User: The target is a Rieske domain-containing protein from Roseivirga, possibly just one domain of it, and the binder is an antibody Fv. Where do they meet?

Target sequence: MGSAYRRVKIFNSQSAMEQVFVEKAIRVLRVGEQKVCLAKTKGEFFAFEALCPHQKQPLSEGSLNAFEEIICPLHFYRFNLKTGQEANRLCQDLKTFPLEIEADGVYVRVY

Starting design: VH: QITLKESGPTLVKPTQTLTLTCTFSGFSISNSKVAPSWIRQPPGKALEWLALILYKDATHNNPSLKSRLTVTKDTSKNQVVLTMTNMDPVDTATYYCARNYGGPYIDYWGQGTLVTVSS VL: DIQMTQSPSSLSTSVGDRVTITCRASQGISYNLAWYQQKPGKAPKLLIYEASELQSGVASRFSGSGSGTDFTFTISSLQPEDVATYFCQQYRNLHTTFGQGTKLEIK

Co-folded model of the target and the binder:
Amino acid sequence: MGSAYRRVKIFNSQSAMEQVFVEKAIRVLRVGEQKVCLAKTKGEFFAFEALCPHQKQPLSEGSLNAFEEIICPLHFYRFNLKTGQEANRLCQDLKTFPLEIEADGVYVRVY
Amino acid sequence: QITLKESGPTLVKPTQTLTLTCTFSGFSISNSKVAPSWIRQPPGKALEWLALILYKDATHNNPSLKSRLTVTKDTSKNQVVLTMTNMDPVDTATYYCARNYGGPYIDYWGQGTLVTVSS
Amino acid sequence: DIQMTQSPSSLSTSVGDRVTITCRASQGISYNLAWYQQKPGKAPKLLIYEASELQSGVASRFSGSGSGTDFTFTISSLQPEDVATYFCQQYRNLHTTFGQGTKLEIK
Repeated sequence: MGSAYRRVKIFNSQSAMEQVFVEKAIRVLRVGEQKVCLAKTKGEFFAFEALCPHQKQPLSEGSLNAFEEIICPLHFYRFNLKTGQEANRLCQDLKTFPLEIEADGVYVRVY
Repeated sequence: QITLKESGPTLVKPTQTLTLTCTFSGFSISNSKVAPSWIRQPPGKALEWLALILYKDATHNNPSLKSRLTVTKDTSKNQVVLTMTNMDPVDTATYYCARNYGGPYIDYWGQGTLVTVSS
Repeated sequence: DIQMTQSPSSLSTSVGDRVTITCRASQGISYNLAWYQQKPGKAPKLLIYEASELQSGVASRFSGSGSGTDFTFTISSLQPEDVATYFCQQYRNLHTTFGQGTKLEIK
């Protein structure tokens, strides 16, 4: 599709976001009608679609590793958080969303 | 305190079915990040992975033993059961249960139980 | 199957010495390697995962390095309590395989 994107503020500042995340935390945010996972690993933040591309398992029930991957608990499929690519190319890519840190807040771009 | 304990017979005759139970303490196997597994080590040989049971009971068995292995999970008892059919003397080994947590490496092992297959 | 070749098969050295053990995979496994310690009569214990990440509660003298096919496990200064068998595990996919182990002893 890709006809439009929305830019949605999810925090009033980077420090506000930092205060509610511990390392390897995964949280689900509602962005309009869409659910987005926001995750912290190795001090960096990543946003991605909430359901695993394979069988729609909620990724909030999964795990993060030290190599910037979200691991789905159903079959241990590992998705790179920067590219969305599954490590063994066994299913379609995970949709990822850019995070934009501005003076007035933290925004996510959803498609 | 996390513990894993294997239980079952230590002597099995050829052709019989082996049933081993692993009882987990200190955590729930219903946790989505937990994946119990079974590994064995024949005397003097390398460890051999047998099976893994994942969240919502998705199972993966070693292909070389696939038709002989069944793994089931009973979350109410916090137990996992390995069943291995048609035992042979070459299956003599120490059998370990193990815990994968958040990934496919093992963070806790049971102490193991030696199973001897002999007539 | 991905074969793991571990060397040496045994090693005898002195307290305080640096110990190096290697594992080689028959094909690329990226960083998907763990190292375990097993003392006689005891359950194996995870020391290192993802090739180089130290497990919580493990002494800092233990370390791991490598990626792809060649991996190294190091004890920077051998202690008496480190007498054990050490083995690696690859987990590139769910069909995990193990090195045959290295028996470490003190002279």

Expert: The site centres on target P73, L74, H75 and F76. The heavy chain covers this stretch and reaches target Q57 and E61, while the light chain shares F76 and meets N65, A66, F67, E69, R78 and A87. Numbering is sequential along each chain, not by an antibody scheme. Every structure and effect on binding here is computed rather than measured.

User: What happens with light E53->T and light R92->G together?

Expert: The model finds this design far less likely to bind than the start. Originally, light E53 rests against target A66, and light R92 hydrogen-bonds to target R78 through its own backbone and also to the backbone of target A87. The variant has no reliable placement, and neither mutation can be blamed alone.

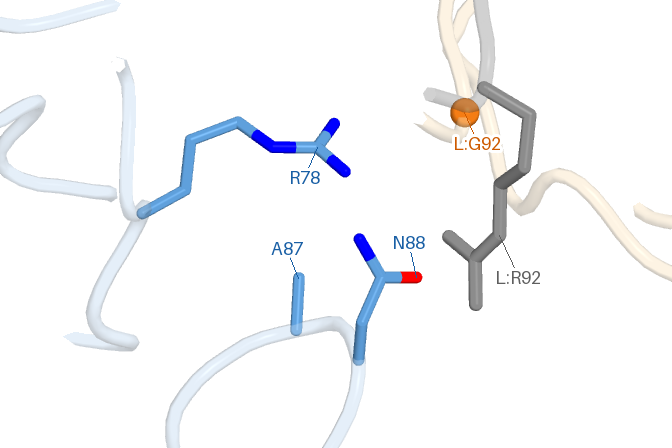
Light R92->G beside target R78, A87 and N88, with the old side chain gray, the new one orange and target residues blue. Here and below, any dashes link polar atoms that lie close in one sampled model; some don't hold up in repeat predictions, and the text doesn't count them.

User: What about heavy Y55->Q?

Expert: Predicted binding is about as likely as before, so the start stays the running best. The tyrosine lies against target Q57, E61 and P73 and hydrogen-bonds to E61. Glutamine keeps that bond and touches P73 and L74, though some packing by other heavy residues goes. The ring therefore seems dispensable.

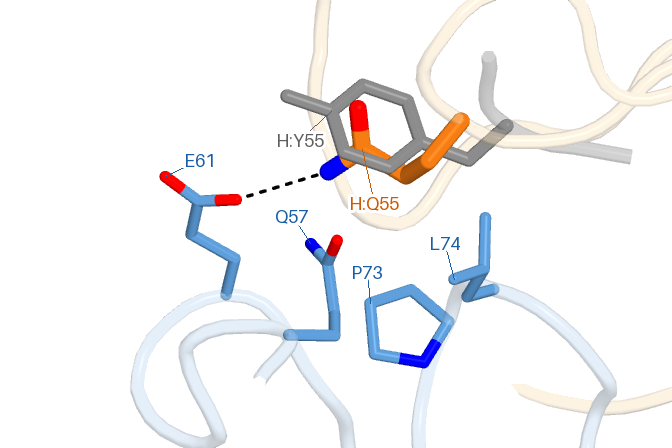
Heavy Y55->Q with target Q57, E61, P73 and L74.

User: And heavy Y55->R?

Expert: That design is less likely to bind, by the model. Arginine forms a salt bridge with target E61 and a hydrogen bond to Q57, but neighbouring heavy K56 loses its own bond to Q57 and its contact with target L74. Adjacent positive side chains may compete, costing more than the salt bridge returns.

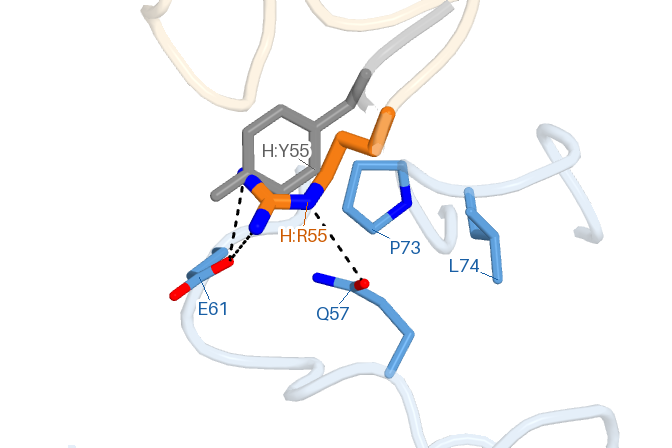
Heavy Y55->R with target Q57, E61, P73 and L74.

User: How does heavy Y55->D with light R92->W fare?

Expert: Binding becomes far less likely in the model, which cannot place the antibody with confidence. Aspartate could repel target E61, the tyrosine's hydrogen-bond partner, and tryptophan could crowd the arginine's place by target R78 and A87. Either or both may be responsible.

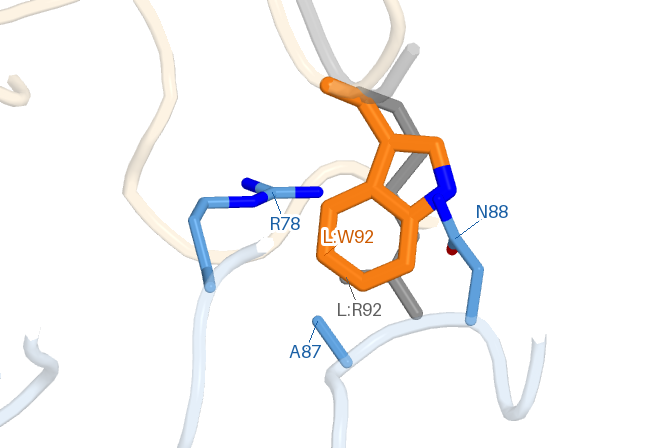
Light R92->W with target R78, A87 and N88.

User: What does light N32->L do?

Expert: It makes the design far less likely to bind, by the model. The asparagine hydrogen-bonds to target R78, which leucine's side chain cannot do. No dependable structure emerges, but a hydrocarbon group plausibly makes a poor neighbour for that charged residue.

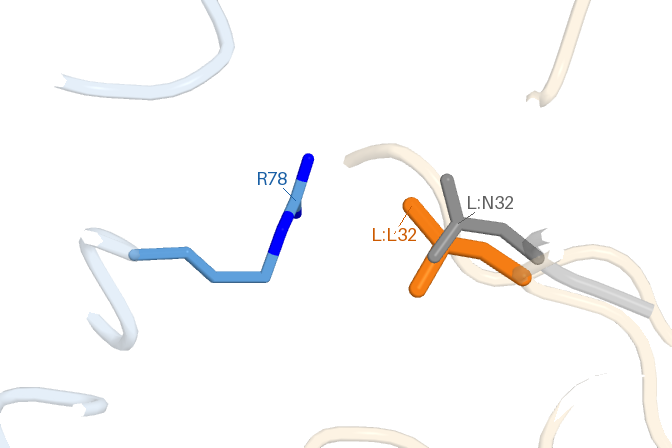
Light N32->L with target R78.

User: And light L94->V?

Expert: The model rates it less likely to bind. Valine still touches target F76, as leucine does, and light R92 gains contact with target N88, but heavy L54 and K56 lose their packing against target L74. The shorter side chain may shift how the whole antibody sits.

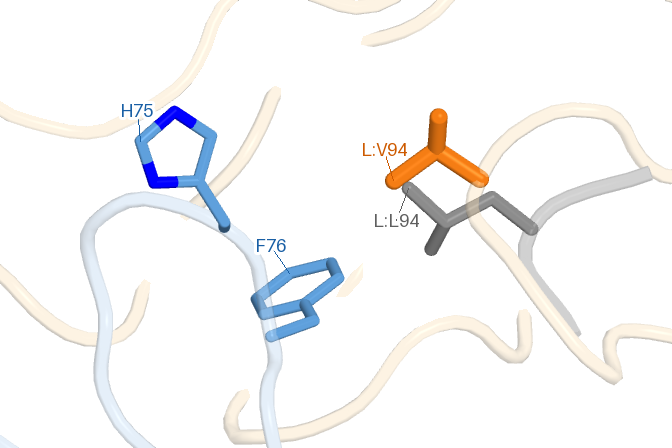
Light L94->V with target H75 and F76.

User: What about light E50->F?

Expert: This design is predicted to be less likely to bind. Glutamate lies against target N65 and F67 and hydrogen-bonds to the backbone of A66. A phenyl ring might pack with F67 but cannot supply that bond, and its actual position is uncertain.

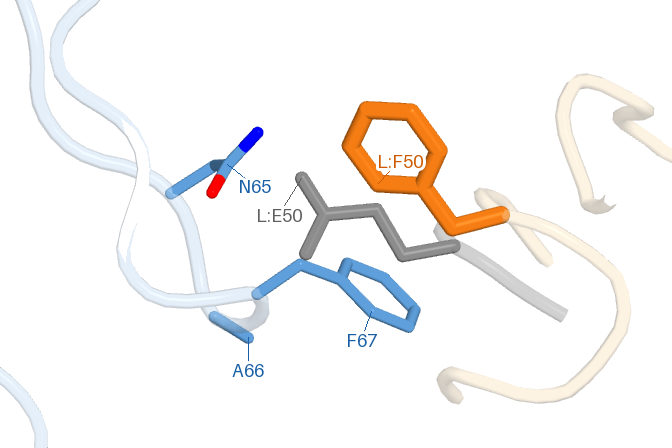
Light E50->F with target N65, A66 and F67.

User: And light E50->V?

Expert: By the model, it is far less likely to bind, with no trustworthy arrangement of the complex. Valine is short, branched and nonpolar, so it probably gives up both the bond to target A66 and the reach toward N65 and F67.

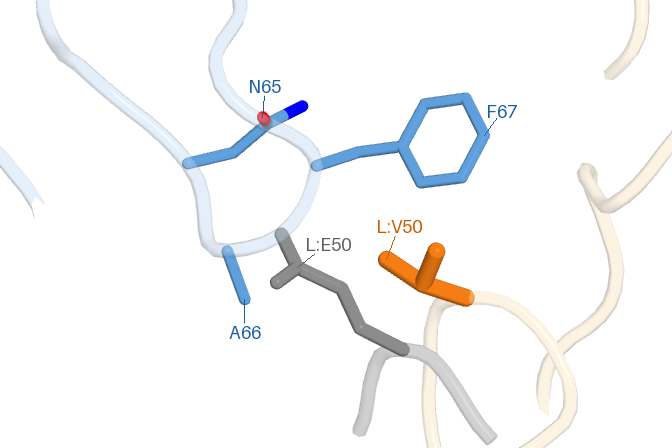
Light E50->V with target N65, A66 and F67.

User: How about light E50->N?

Expert: Modelled binding is less likely here too. Asparagine keeps contact with target F67 but loses N65 and the bond to A66, while light R92 loses its bond to target A87. Polarity alone seems insufficient: the substitutions together suggest that glutamate's length, charge or both matter.

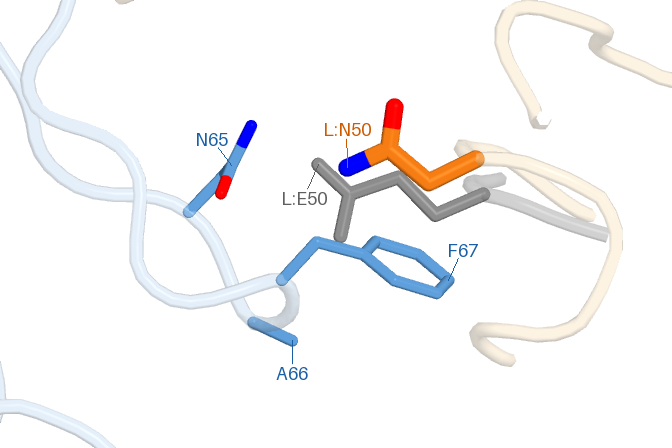
Light E50->N with target N65, A66 and F67.

User: What comes of heavy S32->G with heavy G102->N?

Expert: The pair leaves the design far less likely to bind in the model, and its placement is unresolved. Heavy S32 touches target E61 and hydrogen-bonds to its backbone, while heavy G102 only grazes target S63 and I71. Losing the hydroxyl or adding bulk to the CDR-H3 loop could each hurt.

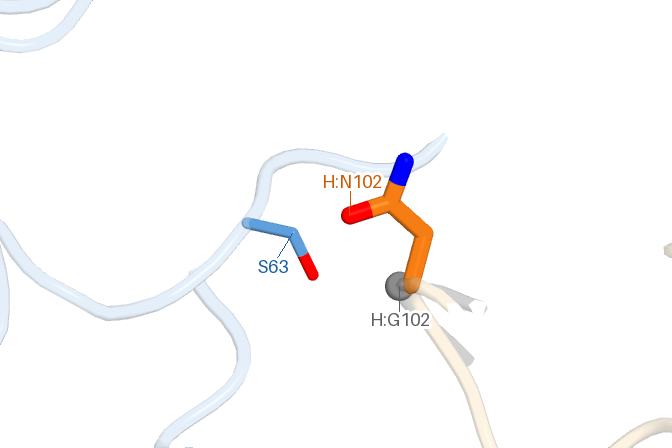
Heavy G102->N with target S63.

User: And heavy G102->P with light Y31->L?

Expert: Far less likely to bind, says the model, which settles on no clear complex. Light Y31 lies against target F67 and hydrogen-bonds to E69, a bond leucine cannot make. Proline may also distort the heavy loop near target S63 and I71. The effects cannot be separated.

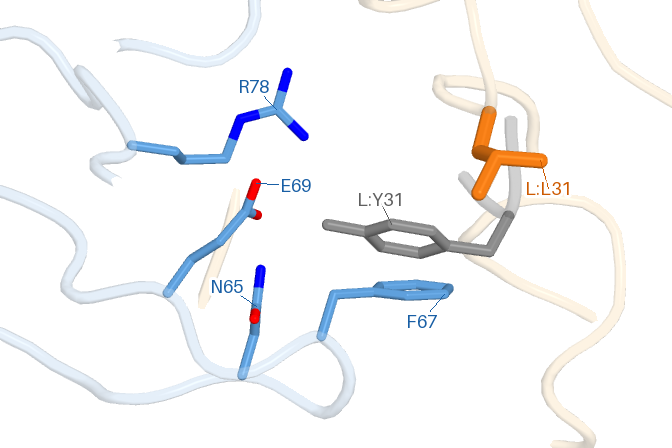
Light Y31->L with target N65, F67, E69 and R78.

User: What about heavy L52->F with heavy N100->D?

Expert: The prediction is that binding is far less likely. Heavy L52 packs against target F76, and heavy N100 brushes the same ring. Without a reliable new structure, crowding by phenylalanine and an unfavourable charge beside the ring are only possible explanations.

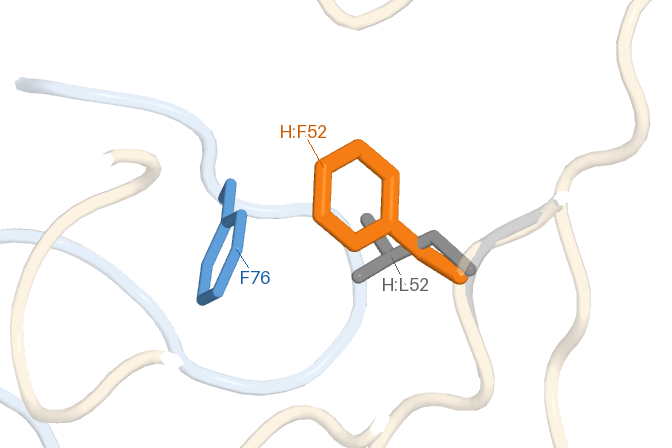
Heavy L52->F with target F76, the variant laid onto the earlier design's pose.

User: What if light N32->L is combined with light R92->K?

Expert: That design is less likely to bind than the start, by the model. Both original residues hydrogen-bond to target R78, and the arginine also bonds to target A87. The drop is smaller than with light N32->L alone, but neither variant is placed reliably, so contacts cannot explain the difference.

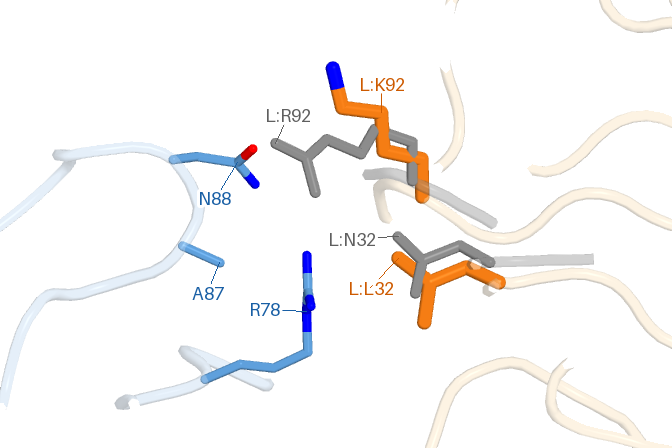
Light R92->K and light N32->L with target R78, A87 and N88.

User: How does heavy S32->D do?

Expert: It comes out far less likely to bind in the model, leaving the start as the running best. Serine's hydroxyl can donate a hydrogen bond to the backbone of target E61. Aspartate normally cannot, and it brings negative charge toward that glutamate. This is an inference, since the new geometry is uncertain.

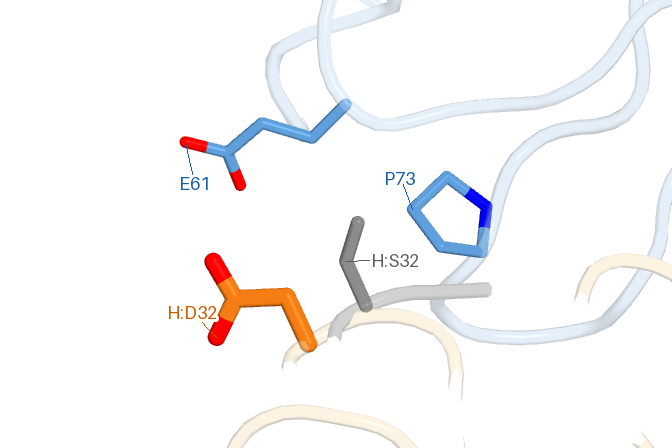
Heavy S32->D with target E61 and P73.

User: What about heavy A58->V?

Expert: The design is more likely to bind, by the model, and becomes the running best. Alanine in this CDR-H2 position scarcely reaches target L74 and H75. Valine packs against both, and heavy Y55 gains contact with L74. A slightly larger hydrophobic side chain apparently fills spare room beside this target loop.

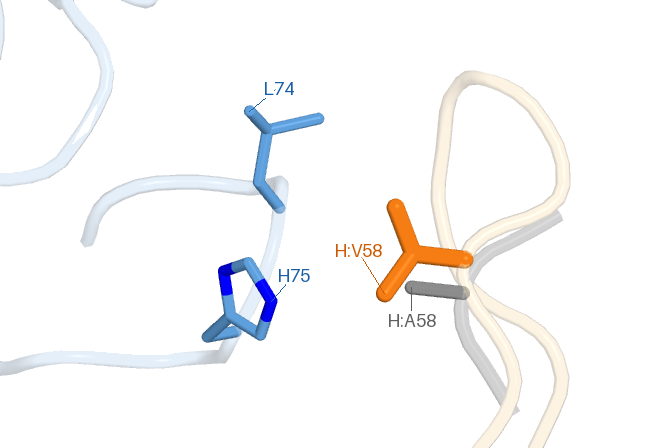
Heavy A58->V with target L74 and H75.

User: On that design, what do heavy H60->Q and heavy G103->S do?

Expert: Together they make predicted binding more likely, so both join heavy V58 in the running best. Heavy H60 has no steady target contact, whereas glutamine just brushes target H75. Heavy S103, like the glycine, only grazes target I71 and F76. These faint contacts do not explain the gain.

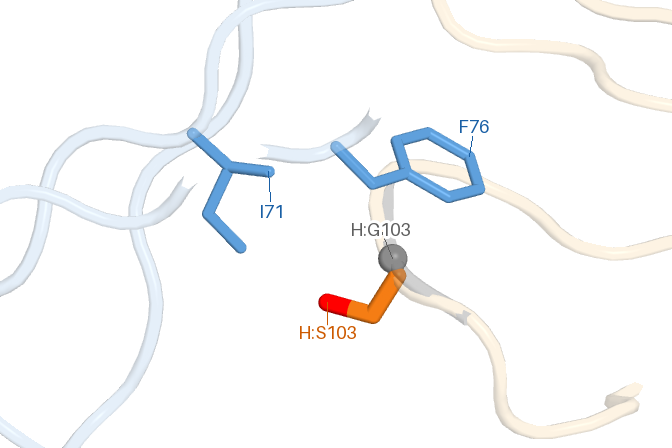
Heavy G103->S with target I71 and F76.

User: And heavy Q60->H, restoring the histidine?

Expert: The model finds binding about equally likely, and the running best keeps glutamine. Either residue only skims target H75, though light R92 loses its packing against target N88 with the reversal. This points to heavy G103->S as the main source of the preceding gain, perhaps by steadying CDR-H3.

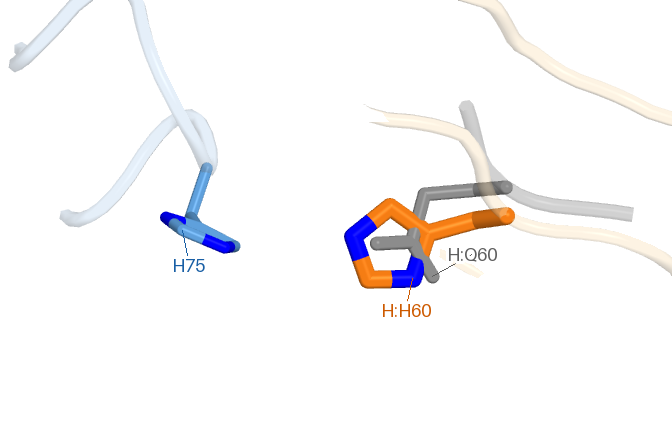
Heavy Q60->H with target H75.

User: Which design is best overall?

Expert: The one carrying heavy A58->V, H60->Q and G103->S. By the model it is far more likely to bind than the start, although its interface is predicted with only moderate confidence.

Final design: VH: QITLKESGPTLVKPTQTLTLTCTFSGFSISNSKVAPSWIRQPPGKALEWLALILYKDVTQNNPSLKSRLTVTKDTSKNQVVLTMTNMDPVDTATYYCARNYGSPYIDYWGQGTLVTVSS VL: DIQMTQSPSSLSTSVGDRVTITCRASQGISYNLAWYQQKPGKAPKLLIYEASELQSGVASRFSGSGSGTDFTFTISSLQPEDVATYFCQQYRNLHTTFGQGTKLEIK

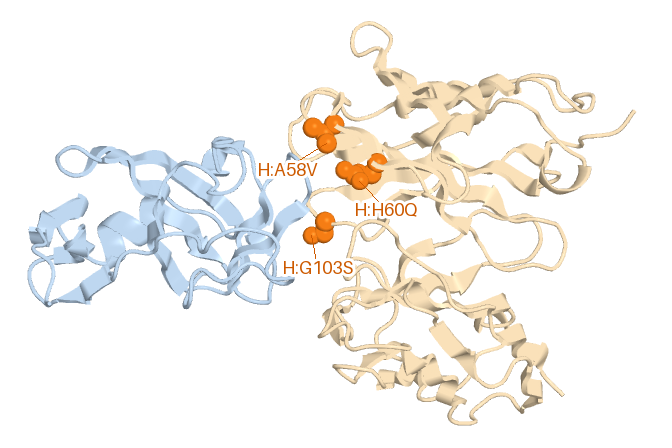
The whole final complex, with the target pale blue, the binder pale orange and side chains that differ from the start as orange spheres.

User: So what does this target want from a binder?

Expert: The predictions favor a snug, largely hydrophobic fit around target L74, H75 and F76. Heavy A35, L52, L54, N100 and P104 surround F76 along with light L94, where leucine does better than valine. Heavy L54 and V58 cover L74 and H75, with valine preferred over alanine at 58. Serine appears preferable to glycine at heavy 103, despite little direct contact.

Around that centre, they favor well-placed hydrogen bonds: serine at heavy 32 and tyrosine or glutamine at heavy 55 for target E61, and glutamate at light 50 for the backbone of target A66. The best design also keeps heavy K56 by target Q57, light Y31 by target F67 and E69, and light R92 by target R78, A87 and N88, though none of these is mutated alone. Asparagine beats leucine at light 32, even though its bond to target R78 is absent from the final model.

The predictions argue against aspartate at heavy 32, arginine at heavy 55, and shorter or nonpolar replacements at light 50. Changes at heavy 52, 100 and 102 also call for caution, though that evidence comes only from paired mutations.